Designing a minibinder for a Chloroflexota ChsH2 rubredoxin-like zinc ribbon domain-containing protein

Target sequence: MNDDFVTAGVNLQFHYAAGAAASRFLCALRDEQKIFGARCPECRRVLAPARSFCPRCFVETNEWLEVGPGGTLSAFVAPPFAQLLEPALTLALIQLDGADTAFVHRLGEFDAPMLRRGLRVAPVFAASRQGHILDLAYFKPVEFDNAHSI

Starting binder sequence: DDFEEKLLLIIAEILVYIDYQLKKKGRKLSSEEQMIILWNLQELLVEMEDADSDKKKELRAEFEFGDYSVYFELSKDDDDDDGDFDEIYIEISN

The predicted pose of the binder on its target:
Amino acid sequence: MNDDFVTAGVNLQFHYAAGAAASRFLCALRDEQKIFGARCPECRRVLAPARSFCPRCFVETNEWLEVGPGGTLSAFVAPPFAQLLEPALTLALIQLDGADTAFVHRLGEFDAPMLRRGLRVAPVFAASRQGHILDLAYFKPVEFDNAHSI
Amino acid sequence: DDFEEKLLLIIAEILVYIDYQLKKKGRKLSSEEQMIILWNLQELLVEMEDADSDKKKELRAEFEFGDYSVYFELSKDDDDDDGDFDEIYIEISN
């Protein structure tokens, strides 16, 4: 382990429109219960949550698209790590349908032994929404209940 | 898959550290504040995937949260062949 922490720092700057993209995204959660991504015109990825800039290509995004609302559980934090937080939080990486980046959010209404990669999940929106990220309260497993929706 | 799990663990470790340090200052995070921090951490970790050559194996980021400034350094052991970040340094100030 190197204790001499000399760094050649990379100047990482995110060029977000001054809160406009975040505001638009949050309003969609609040008013429509919809999750939006934004497409990078260069790499063509649909970035979720929607962003004004693509961090890979450093260009402005040019197309807002609805993603999800369901997704696939690609990773999760198993106990006891989730229990170190107060309030307790079970973190997940969710691949939202139609998105090309993973979406970090919390899980709810789950039984720990049932969690596995590949599990289908669906959003639960707060009944009273206030314009913040917890208007999307959590994702929950939905194994077998939408087998015929395709 | 293994990369996604490691990424999520890094995010979780950072959030737990922030939570712990704020508790020591008498500050409890709300669920909303936890998720705001997670939102900013998603951006940092996308930058980690796009990091340049081995000579730029450190990522530095700073964001503000309430009255606090949160500063990160994530570094990678040059002897490490698997490419994972080995050290996380977090500083919280107001």

All structures and binding effects here are computed predictions, and none is measured.

Problem: True or false: the binder swap Q42N strengthens predicted binding.

Solution: True, predicted binding improves greatly, and this design becomes the current lead. In binder helix 2, Q42 touches target V104 and hydrogen-bonds to its backbone. N42 keeps both interactions and adds target P49 and F103 as the binder repositions. The shorter amide probably allows a closer fit.

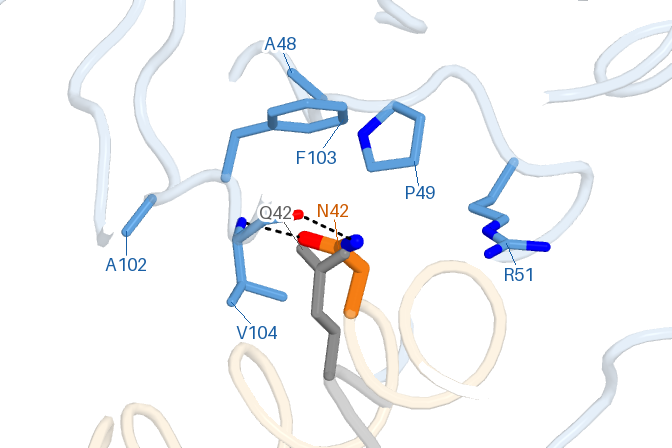
Q42N near target P49, F103 and V104, with the old side chain gray, the new one orange and target residues blue. Here and below, any dashes link polar atoms that lie close in one sampled model; a bond that most other predictions lack is treated as absent in the text.

Problem: Does D19L leave the target bound more firmly than the current lead does?

Solution: No, less firmly in the model. D19, in helix 1, grazes target L85 and E86, whereas leucine rests against L85. That looks like a suitable hydrophobic pairing, so the contacts do not explain the loss.

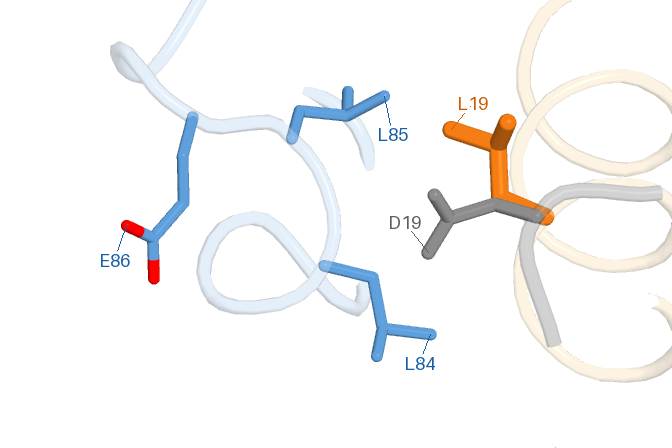
D19L beside target L84, L85 and E86.

Problem: Is D50V an upgrade?

Solution: No, a predicted downgrade. Loop residue D50 forms salt bridges with target R45 and R56. Valine lies against target P55 and R56 in a shifted pose, but nonpolar contact apparently cannot replace the charge pairing.

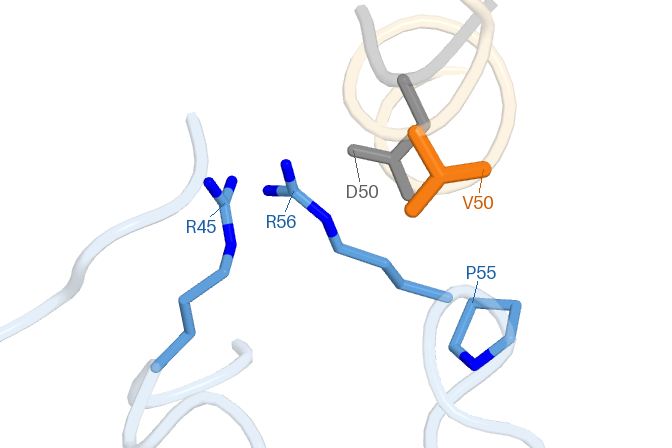
D50V with target R45, P55 and R56.

Problem: Predict the effect of E32R on complex formation.

Solution: Complex formation is predicted to be strongly disfavoured. E32, in helix 2, leans on target L134, while arginine finds no lasting partner. The binder moves, separating its M35 from target R106 and its L45 from target L93. The reversed charge may be unwelcome near that target arginine.

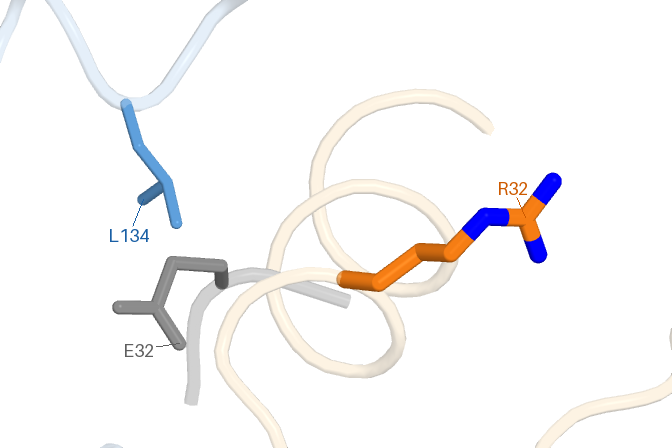
E32R and target L134.

Problem: If L8W, N42I and E87V were made together, would you expect a stronger or weaker binder?

Solution: Much weaker, by prediction. In helix 1, W8 keeps leucine's contacts with target A75, F76, V77, L91 and A92 and adds L93. I42 still touches target V104 but loses its backbone hydrogen bond, along with P49 and F103. Binder position 87, in strand 3, stays off the interface. The lost bond is a plausible cause, though no swap is isolated.

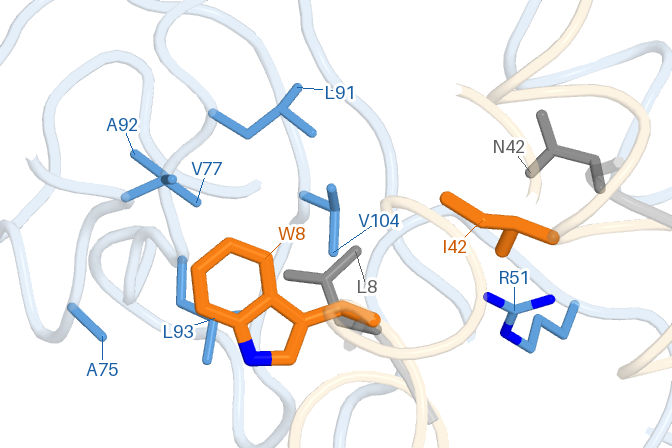
L8W and N42I with target V77, L91, L93 and V104, the old binder overlaid on the new pose.

Problem: Is the F63I variant a weaker or stronger partner for the target?

Solution: Apparently neither, in the model. Neither side chain at this strand 1 position holds a stable target contact here, and both are hydrophobic. The current lead keeps F63.

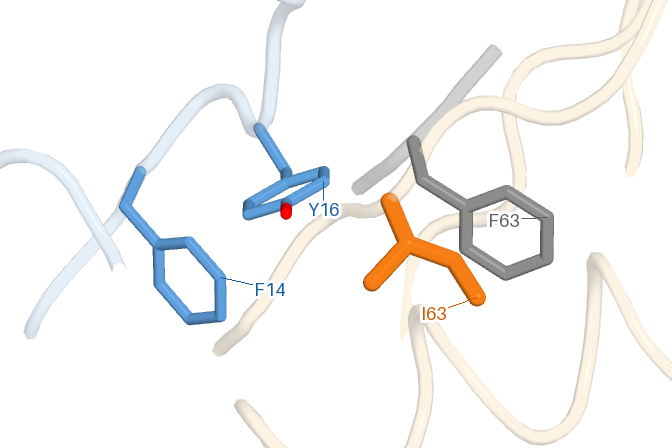
F63I near target F14 and Y16.

Problem: True or false: combining L45V, V46Q and S93T strengthens predicted binding.

Solution: True, predicted binding improves, and all three enter the current lead. In helix 2, V45 keeps target A102 and trades L93 for V104. Q46 keeps target T101 and gives up P55, but hydrogen-bonds to R51 and the A48 backbone, which valine's side chain cannot do. Binder position 93, in strand 3, has no steady contact either way. The new bonds may help, but the credit cannot be divided.

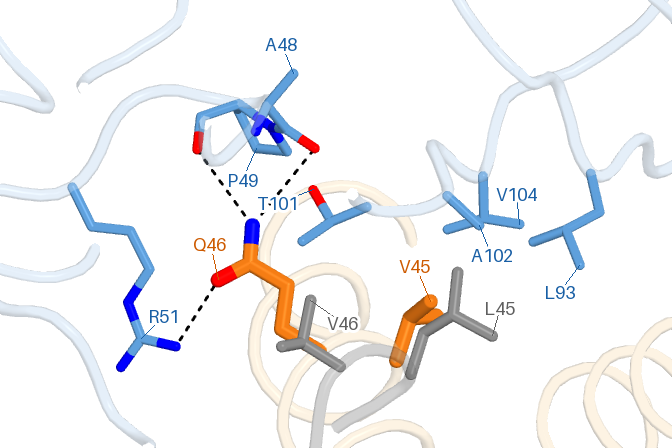
L45V and V46Q among target A48, R51, T101, A102 and V104.

Problem: Does S31L hold the target more firmly than the current lead does?

Solution: No, about as firmly by prediction, so S31 stays. This helix 2 serine skims target P87 and R106, while leucine settles against P87 and L134. However, binder K23 loses its salt bridge to target E86, and binder Q34 its hydrogen bond to the target P87 backbone. Gains and losses may cancel.

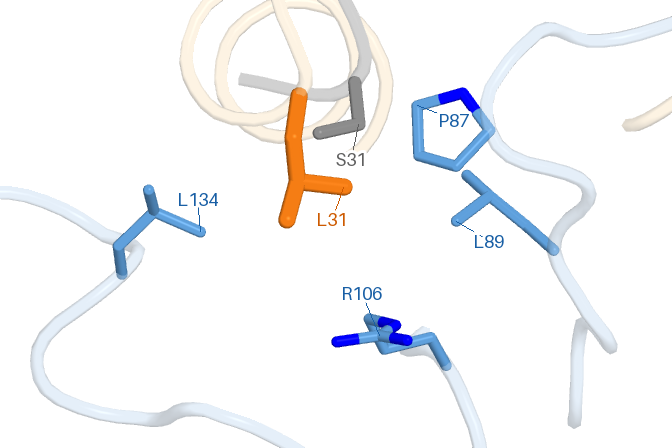
S31L with target P87, R106 and L134.

Problem: Is S53E an upgrade?

Solution: No, the model makes it a downgrade. S53, in helix 3, brushes target R56, but glutamate forms no salt bridge or other lasting contact. Distant contacts are both gained and lost, leaving the cause unclear.

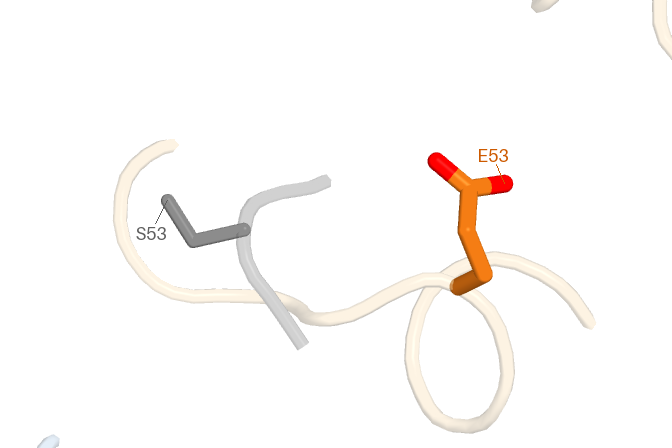
S53E, with the old binder overlaid on the new pose and no target residue close enough to draw.

Problem: Predict the effect of W39F on complex formation.

Solution: Complex formation is predicted to be essentially unaffected, and W39 stays. From helix 2, both rings contact target Y16, F25 and I133, with phenylalanine exchanging L26 for P49. This hydrophobic patch seems to accept either aromatic.

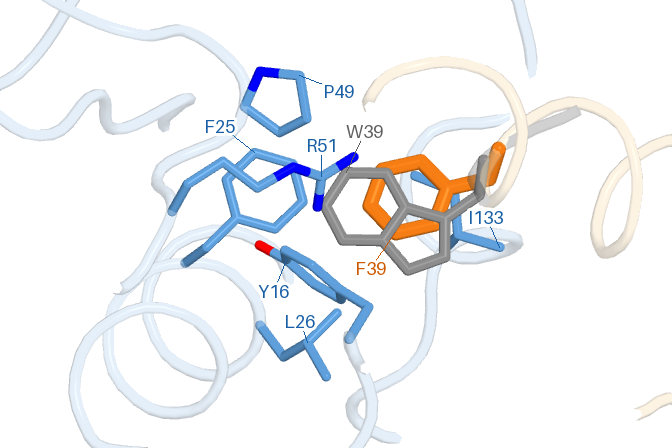
W39F among target Y16, F25, L26, P49 and I133.

Problem: If Y20L were made, would you expect a stronger or weaker binder?

Solution: Neither; predicted binding is comparable, and Y20 stays. Neither residue at this helix 1 position engages the target consistently, which probably explains the indifference.

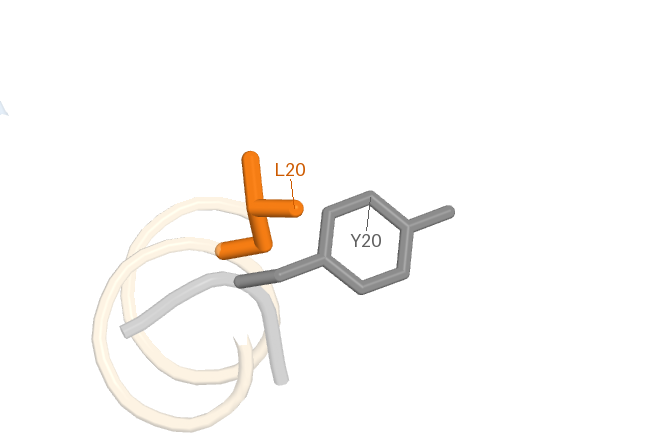
Y20L, with no target residue close enough to draw.

Problem: Is the L8I variant a weaker or stronger partner?

Solution: Neither, the prediction suggests, so L8 stays. Isoleucine retains target A75, F76, V77 and L91 while letting go of A92 and L93. An equally sized hydrophobic side chain seems to cover enough of this strand surface.

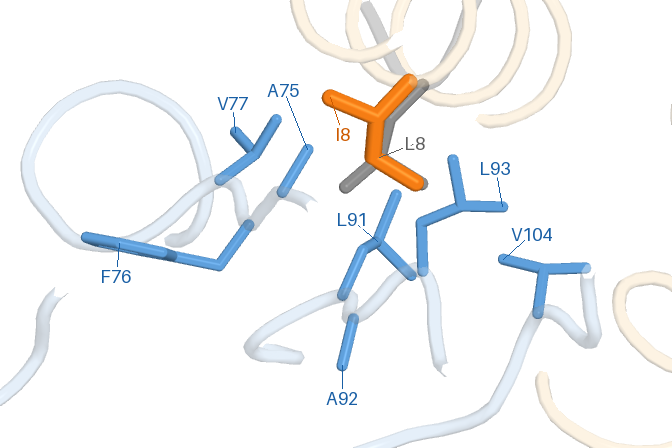
L8I against target A75, F76, V77 and L91.

Problem: True or false: combining L38I, N42A and F65G strengthens predicted binding.

Solution: False; predicted binding gets far weaker. In helix 2, I38 keeps target L91 and V104 but loses H105. A42 still touches target V104, without the backbone hydrogen bond or the P49 contact. F65, in strand 1, has no steady contact, and glycine only grazes target N11 and L12 as the pose changes. Losing the amide may matter, but glycine could also destabilise the binder's sheet.

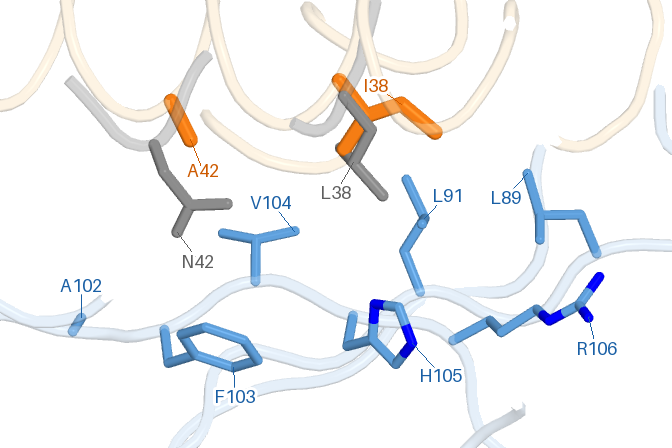
L38I and N42A near target L91, V104 and H105.

Problem: Do E5L, M35I and E64D together hold the target more firmly than the current lead does?

Solution: No, less firmly in the model. Binder position 5, in helix 1, makes only glancing contacts either way, and position 64, in strand 1, makes no steady ones. In helix 2, M35 reaches target L89, H105, R106 and L134. Isoleucine gains I133 but loses L89 and H105, and the binder shifts. Methionine's flexible reach may suit this site, though the swaps are not separated.

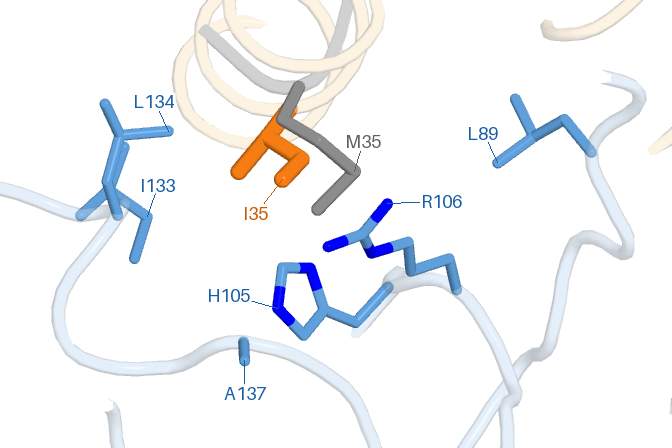
M35I with target L89, H105, R106, I133 and L134.

Problem: Is L8M an upgrade?

Solution: No, more of a predicted sidegrade, and L8 remains. Methionine keeps target V77, L91, A92 and L93, and trades A75 and F76 for V104. As with isoleucine, hydrophobic character seems to matter more than exact shape.

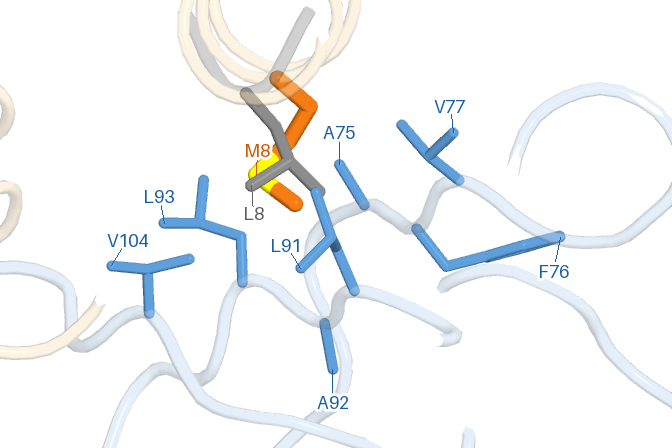
L8M with target V77, L91, A92, L93 and V104.

Problem: Predict the effect of N42E on complex formation.

Solution: Complex formation is predicted to be strongly disfavoured. Glutamate still touches target V104 but loses the backbone hydrogen bond and the P49 contact, and the binder moves. Unlike asparagine or glutamine, charged glutamate cannot donate a side-chain hydrogen bond, and it is probably costly to bury here.

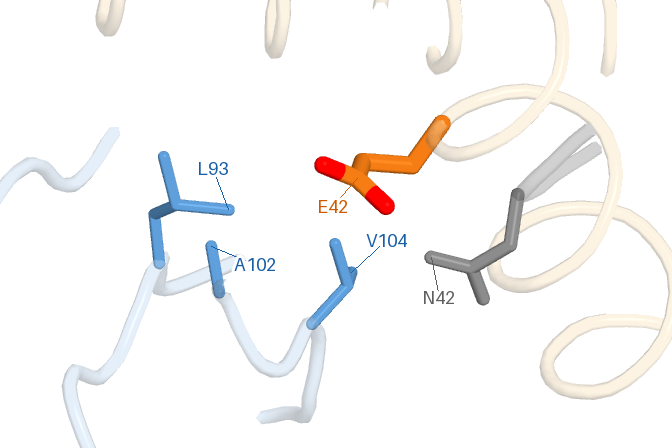
N42E near target L93, A102 and V104, the old binder overlaid on the new pose.

Problem: If D54R were made, would you expect a stronger or weaker binder?

Solution: Stronger, by prediction, and it joins the current lead. Neither residue at this helix 3 position has a lasting target contact, so any effect is presumably indirect. Binder E43 gains a salt bridge to target R51 and binder Q46 settles against that arginine, while binder K23 loses its bridge to target E86. These contacts do not establish the cause.

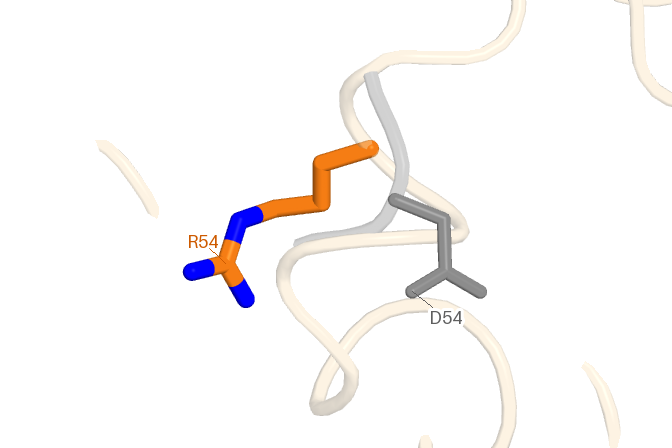
D54R, with the old binder overlaid on the new pose and no target residue close enough to draw.

The best design overall carries Q42N, L45V, V46Q, S93T and D54R. It is predicted to bind far better than the start, with a confidently modelled interface.

Final binder sequence: DDFEEKLLLIIAEILVYIDYQLKKKGRKLSSEEQMIILWNLNELVQEMEDADSRKKKELRAEFEFGDYSVYFELSKDDDDDDGDFDEIYIEITN

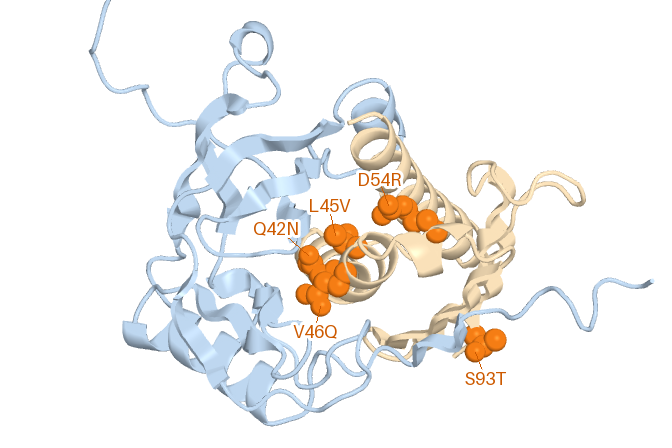
The final complex, with the target pale blue, the binder pale orange and the changed side chains as orange spheres.

The predictions favor a short, neutral amide at binder position 42, hydrogen-bonding to the target V104 backbone. Every design lacking an amide there fares far worse, although only glutamate is tried alone. Nearby, they favor V45 together with Q46, whose amide reaches target R51 and the A48 backbone.

Hydrophobic residues carry much of the remaining modelled interface. Binder position 8 accepts leucine, isoleucine or methionine against target V77 and L91, and position 39 accepts tryptophan or phenylalanine against target Y16, F25 and I133. Binder M35 and L38 contact target H105 and its neighbours, while binder L15 and V16 cover target L85. In the final model, binder E58, R60 and E62 also pair through their backbones with target V10, L12 and F14, an arrangement no swap tests directly.

The predictions also favor keeping binder D19, E32, D50 and S53, and placing arginine at 54. They argue against a charge reversal at 32, glutamate at 42 or 53, and replacing the aspartates at 19 or 50 with hydrophobic residues, even when that adds nonpolar contact.